# Reshaping a minibinder against an HPt domain-containing protein

The target, an HPt domain-containing protein from Parvularculaceae: MALIDVHHLNQYVAGDRALRDEILAIYEQQVETWAEVLNPMANDTAWRDAAHALKGASRGVGAWEIGQICEEAEGMIGPEASLDDRADALNRLRDVVRATINEVRRLRQS

The starting design, an 86-residue minibinder: SDEMRRELLAELEEFIEKAEKFLKEEEDEGEPSSRRYDVVYLLLGMLRGMKEFVEEFEDEDEESLEALEELLESVKELADKIIEDQ

Structure prediction before any mutation:
């Protein structure tokens, strides 16, 4: 399964490779920013809103796996949410982010 | 700082209004360009996520605010290119 659904992304850009690459560059910056902002020690609102922001950006460009991890993380709030759950989600997120950034770089070079 | 946060929020609100105006004008013309409309729509979603976070998170980390400001500038640059350059 592709880390970026290029078919979905091509619907936005209609085959314009330069525009696709600009969108991918912004998404790389989005994912790096939100992955750093996500903090398991943050209050519920900060955690939820950062996860929600990355979820939206990810689904917008077709990064479905990052979107799914963020949807799970978004729900890790309230009295039953634990630091361990958030830390595990963030570790999983960071692994997929690393792979996704590599894929973005590959796409922009091809 | 609280001043940095308020300035970032004001920039987000201003640019979100600009993007929303563009999308509405494209819709009112009866057939929005799928490429220009869809890309601005995508970027607007990113801006709204940033705004929601900045609005709700009052415990500012200056590093995070600087990163969000840099991200906002990148999004604005592409959106302006589409909205203003034909």
């Amino acid at each position: 399964m592709a880390l970026i659904d290029v078919h979905h992304l091509n619907q936005y850009v209609a085959g314009d490779r330069a525009l696709r690459d600009e969108i991918l560059a912004i998404y790389e910056q989005q994912v790096e920013t939100w992955a750093e902002v996500l903090n398991p020690m943050a209050n519920d609102t900060a955690w939820r809103d950062a996860a929600h922001a990355l979820k939206g950006a990810s689904r917008g460009v077709g990064a479905w796996e990052i979107g799914q991890i963020c949807e799970e993380a978004e729900g890790m709030i309230g009295p039953e949410a634990s630091l361990d759950d958030r830390a595990d989600a963030l570790n999983r997120l960071r692994d997929v982010v690393r792979a996704t950034i590599n894929e973005v770089r590959r796409l922009r070079q091809s | 700082s609280d001043e940095m946060r308020r300035e970032l929020l004001a920039e987000l609100e201003e640019f979100i209004e600009k993007a929303e105006k563009f999308l509405k004008e494209e819709e009112d013309e009866g057939e929005p360009s799928s490429r220009r409309y869809d890309v601005v729509y995508l970027l607007l979603g990113m801006l709204r996520g940033m705004k929601e976070f900045v609005e709700e998170f009052e415990d500012e980390d200056e590093e995070s605010l600087e990163a969000l400001e840099e991200l906002l500038e990148s999004v604005k640059e592409l959106a302006d290119k589409i909205i203003e350059d034909q």

The site is mostly helical. The binder's second helix lays V39, L42, M46, M50 and F53 along a largely nonpolar stretch that includes target Y12, I23, I26 and W34. Its third helix meets a more polar strip around target E22, Q29, Q30 and T33.

All structures and shifts in binding described here are computed predictions, not laboratory measurements.

## S74R

What happens when arginine replaces the binder's S74, in the third helix?

Computed binding goes down sharply. Serine hydrogen-bonds to target Q29, whereas arginine only grazes target A25, I26 and Q29. Binder M50 and F53 also lose contacts, suggesting that the long side chain disturbs the wider fit.

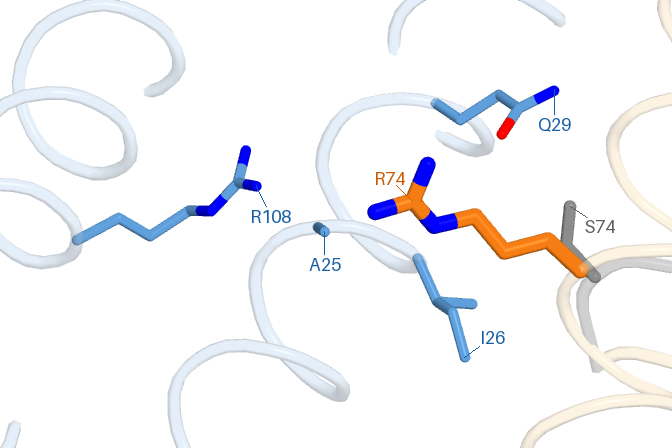
Binder S74R, with the old side chain gray, the new one orange, and target A25, I26, Q29 and R108 blue. In every panel, a dashed line is a polar contact in that particular model; the text follows the consensus of the predictions, so the two can differ.

## L42M

How does methionine compare with the binder's L42, in the second helix?

It is expected to hurt. Methionine keeps target I23 and G60 but trades target V61 for Y12. Branched leucine may fit this nonpolar patch better than a flexible chain does.

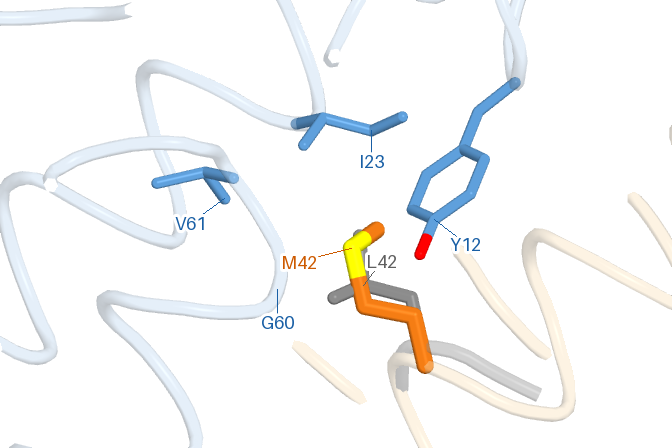
L42M with target Y12, I23, G60 and V61.

## L42Q and L78H

What if two binder leucines become glutamine and histidine?

Computed binding drops steeply. Q42 hydrogen-bonds to target Y12 but leaves target I23 and V61. H78, in the third helix, adds a hydrogen bond to target E22, while binder S74 loses its bond to target Q29. The new bonds apparently cannot repay the lost contacts.

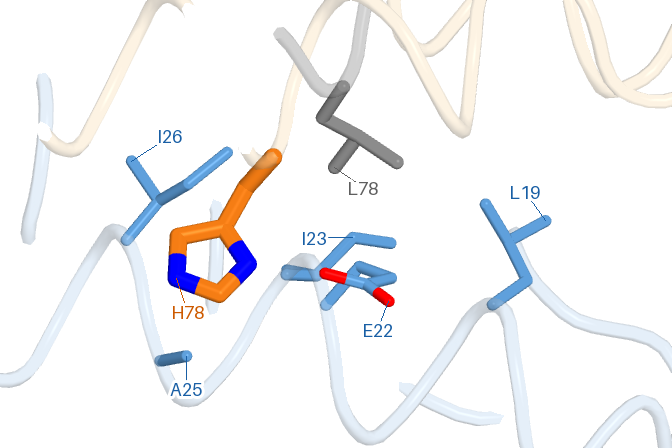
L78H with target E22, A25 and I26.

## L78I

Does it matter whether the binder has leucine or isoleucine at 78?

Yes, isoleucine is expected to hurt badly. Both rest against target E22 and I26, so the contacts do not explain the result. Isoleucine branches nearer the backbone, which may suit this helix less well.

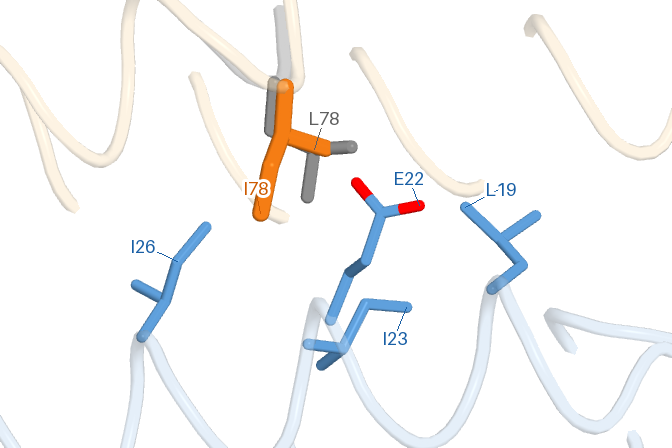
L78I with target L19, E22, I23 and I26.

## D38E and E70A

What comes of lengthening binder D38 to glutamate and trimming E70 to alanine?

Computed binding stays about level, and neither change is kept. Either acid at 38 lies against target Y12. Position 70 loses a backbone hydrogen bond with target Q29, which seems dispensable in this candidate.

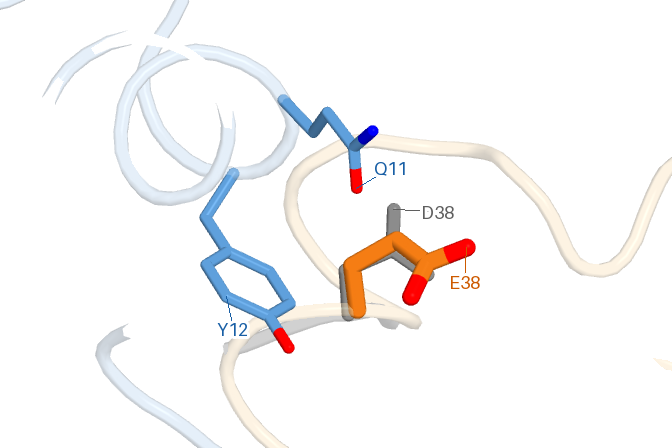
D38E with target Q11 and Y12.

## E52R and L71A

How does the binder fare with arginine at 52 and alanine at 71?

The pair is expected to hurt. R52, in the second helix, gains a salt bridge to target D49 but sits near the like charge of target R48. A71 loses most of leucine's contact with target Q29, Q30 and T33, and binder S74 loses its hydrogen bond. Either change could be responsible.

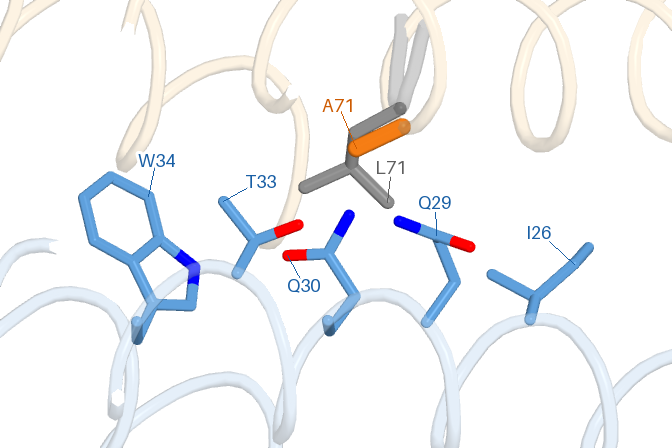
L71A with target Q29, Q30 and T33.

## E52R and S74L

And if the same arginine comes with leucine at binder position 74?

Computed binding goes far down. Where E52 only brushes the target, R52 bonds to target D49 and H52, though again near R48. L74 touches target Q29 without serine's hydrogen bond, a plausible cost that this pair cannot isolate.

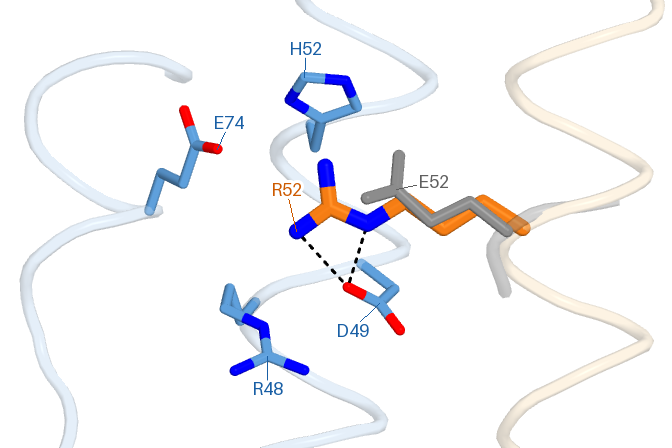
E52R with target R48, D49 and H52.

## R35W and V39L

What do tryptophan at 35 and leucine at 39 do in the binder's second helix?

They are expected to hurt greatly. W35 meets target A14 and L19 but cannot replace arginine's salt bridge to the target's loop residue D16. L39 keeps target I23 while losing Y12 and L19. Both charge pairing and shape may suffer.

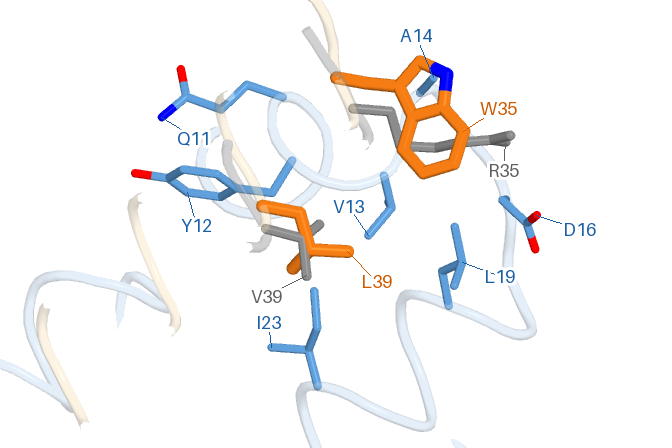
R35W and V39L with target Y12, D16, L19 and I23.

## F53Y

What follows from adding a hydroxyl to the binder's F53?

Computed binding goes up, and this candidate replaces the start as the best design so far. Tyrosine covers the same target residues as phenylalanine: W34, V37, A46, D49 and A50. The contacts leave the gain unexplained, though a polar tip may suit a patch bordered by aspartate.

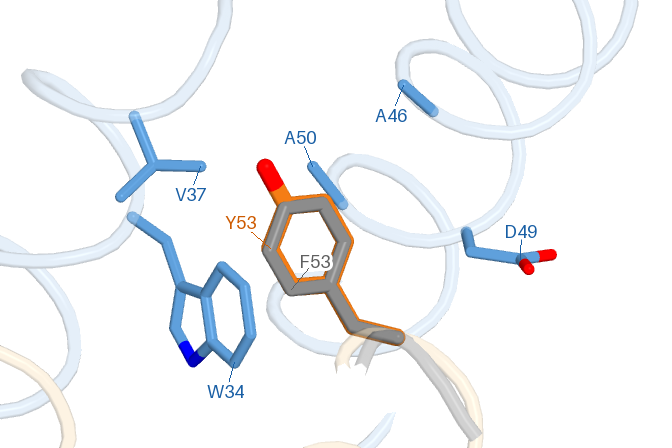
F53Y with target W34, V37, A46, D49 and A50.

## K81R

With Y53 in place, how does arginine compare with the binder's K81?

Computed binding is essentially unchanged, so lysine stays. Both form a salt bridge from the third helix to target E22, suggesting that either positive group serves.

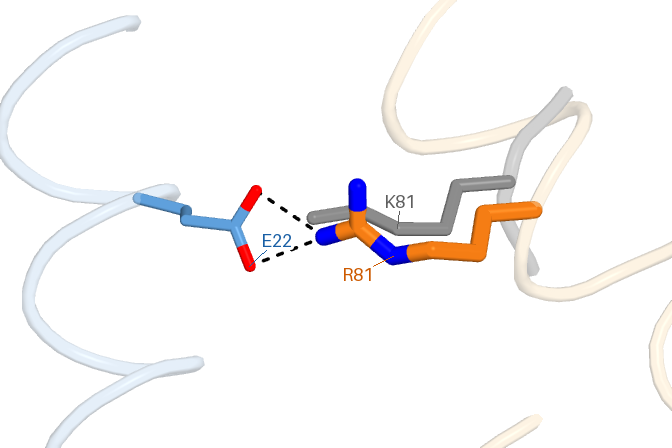
K81R with target E22.

## L68F

What if the binder's L68, in the third helix, becomes phenylalanine?

It is expected to make little difference and is not kept. The ring reaches target T33 and V37 as well as W34, but binder M50 loses touch with target W34. Gain and loss may cancel.

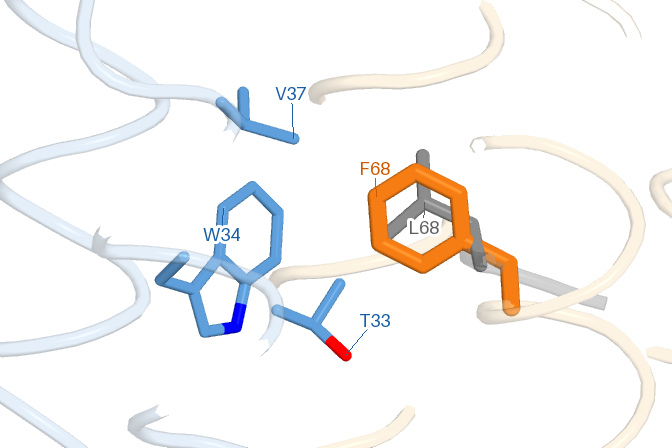
L68F with target T33, W34 and V37.

## M46T and L78P

How does the binder respond to threonine at 46 and proline at 78?

Computed binding falls a long way. T46 hydrogen-bonds to target Q30 but lacks methionine's reach to target I26 and A57. P78 loses target I23, and binder L42 loses much of its packing. Proline may also distort the third helix.

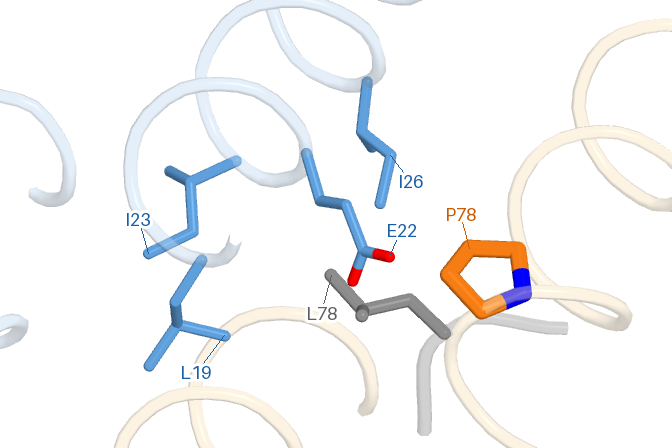
L78P with target L19, E22, I23 and I26.

## Y53R and E70S

What about arginine at binder position 53, with serine at 70?

This candidate is expected to hurt binding severely, and it cannot be placed reliably on the target, so its contacts are unknown. Losing the aromatic ring against target W34 and V37 is the likelier cause, since binder E70 only skims target Q29.

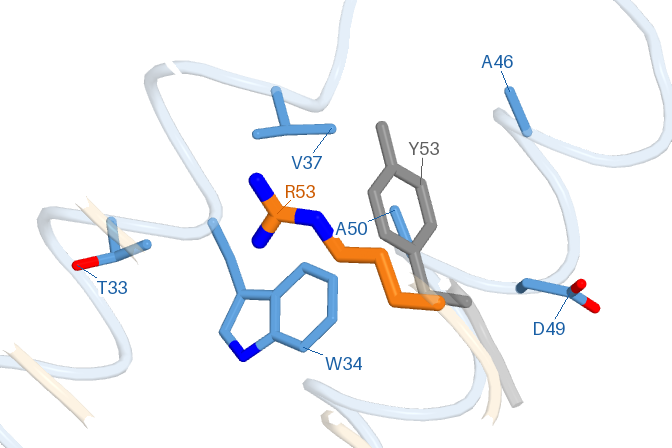
Y53R with target W34, V37, A46, D49 and A50.

## F57K and L78M

What happens with lysine at the binder's loop position 57 and methionine at 78?

Computed binding goes down. K57 still touches target A46, and M78 adds target L19 to leucine's partners, while binder L42 loses target Y12. Replacing a ring with a charge beside a nonpolar residue could be costly, but the contacts single out neither change.

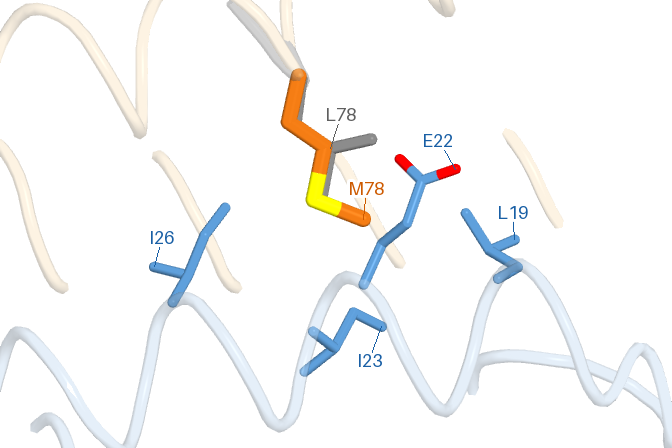
L78M with target L19, E22, I23 and I26.

## E70S and S74Y

How do serine at 70 and tyrosine at 74 affect the binder?

Together they are expected to hurt a great deal. S70 makes no lasting target contact. Y74 leans on target I26 and Q29 without the hydrogen bond, and binder L42 loses target Y12 and V61. As with arginine and leucine, bulk at 74 seems a poor trade for serine's bond.

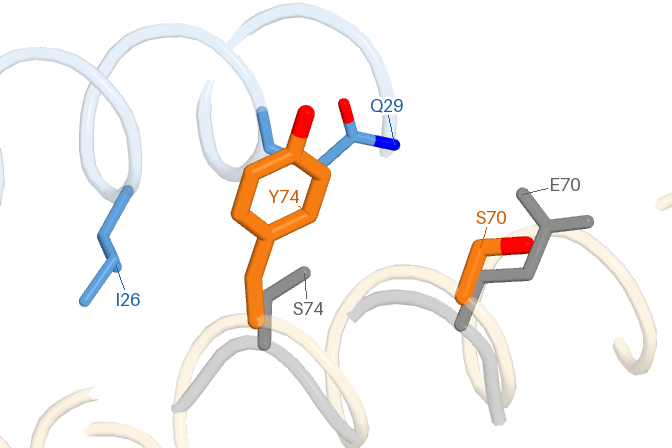
S74Y and E70S with target I26 and Q29.

## E52L and L71H

What results from leucine at binder position 52 and histidine at 71?

Computed binding goes down steeply. L52 settles against target D49, and H71 hydrogen-bonds to target T33 but leaves Q30. Binder Y53 loses target A46, D49 and A50, which may account for much of the drop.

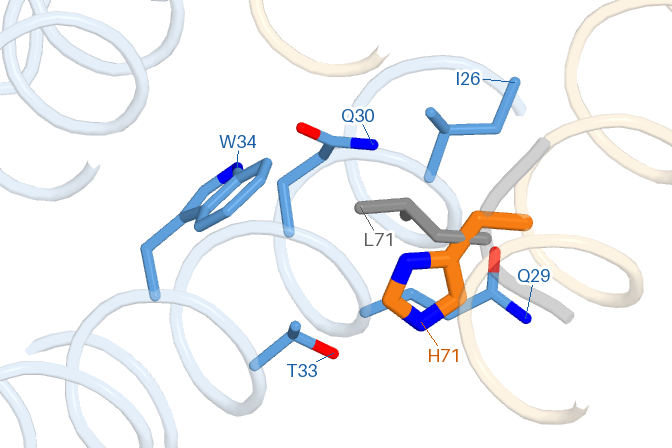
L71H with target Q29, Q30 and T33.

## S64Q and L71N

What do glutamine at 64 and asparagine at 71 do in the binder's third helix?

They are expected to help, and both join Y53 in the best design so far. Q64 rests on target V37, which serine hardly reaches. N71 keeps touching target Q29 and hydrogen-bonds to target T33 and Q30, including the Q30 backbone. A like-charge approach between binder E56 and target D49 also disappears. Either change, or both, may supply the gain.

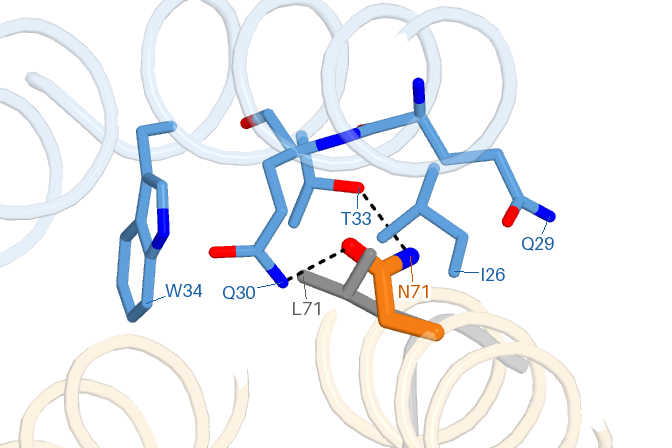
L71N with target Q29, Q30 and T33.

## N71M

What if the binder's new N71 becomes methionine?

Computed binding holds about steady, so asparagine stays. Methionine gives up the hydrogen bonds and lies against target Q29, Q30, T33 and W34. Packing can apparently stand in for those bonds.

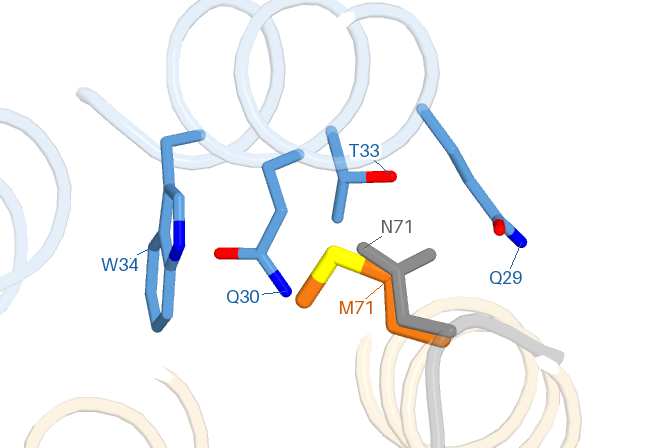
N71M with target Q29, Q30, T33 and W34.

## What does this target want from a binder?

The best design overall carries F53Y, S64Q and L71N. Its interface is modelled with confidence, and its computed binding is better than the starting design's.

Its sequence: SDEMRRELLAELEEFIEKAEKFLKEEEDEGEPSSRRYDVVYLLLGMLRGMKEYVEEFEDEDEEQLEALEENLESVKELADKIIEDQ

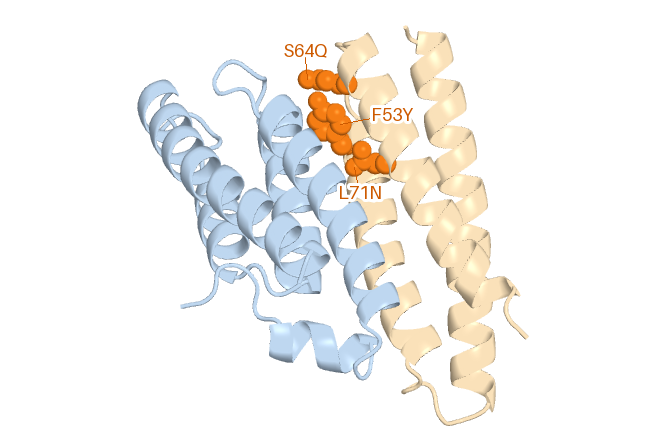
The whole final complex, with the target pale blue, the binder pale orange, and side chains that differ from the start as orange spheres.

The predictions favor a nonpolar face on the binder's second helix, with V39, L42, M46 and M50 leading to an aromatic ring at 53, preferably tyrosine, against target W34 and V37. Positive side chains at binder positions 35 and 81 pair with target D16 and E22, and either lysine or arginine serves at 81.

On the third helix, they favor leucine at 78 and a small serine at 74 that bonds to target Q29. Alongside binder Q64, position 71 can meet target Q30 and T33 through asparagine's hydrogen bonds or methionine's packing. Binder positions 38, 68 and 70 show some tolerance.

The predictions argue against bulk at binder position 74, and against even the mild-looking L42M and L78I. Candidates that remove the charge at 35 or the ring at 53 or 57, or put alanine or histidine at 71, also fare poorly, though each carries a second change. A new hydrogen bond or salt bridge is not by itself a reason to expect better binding, especially when established packing is lost.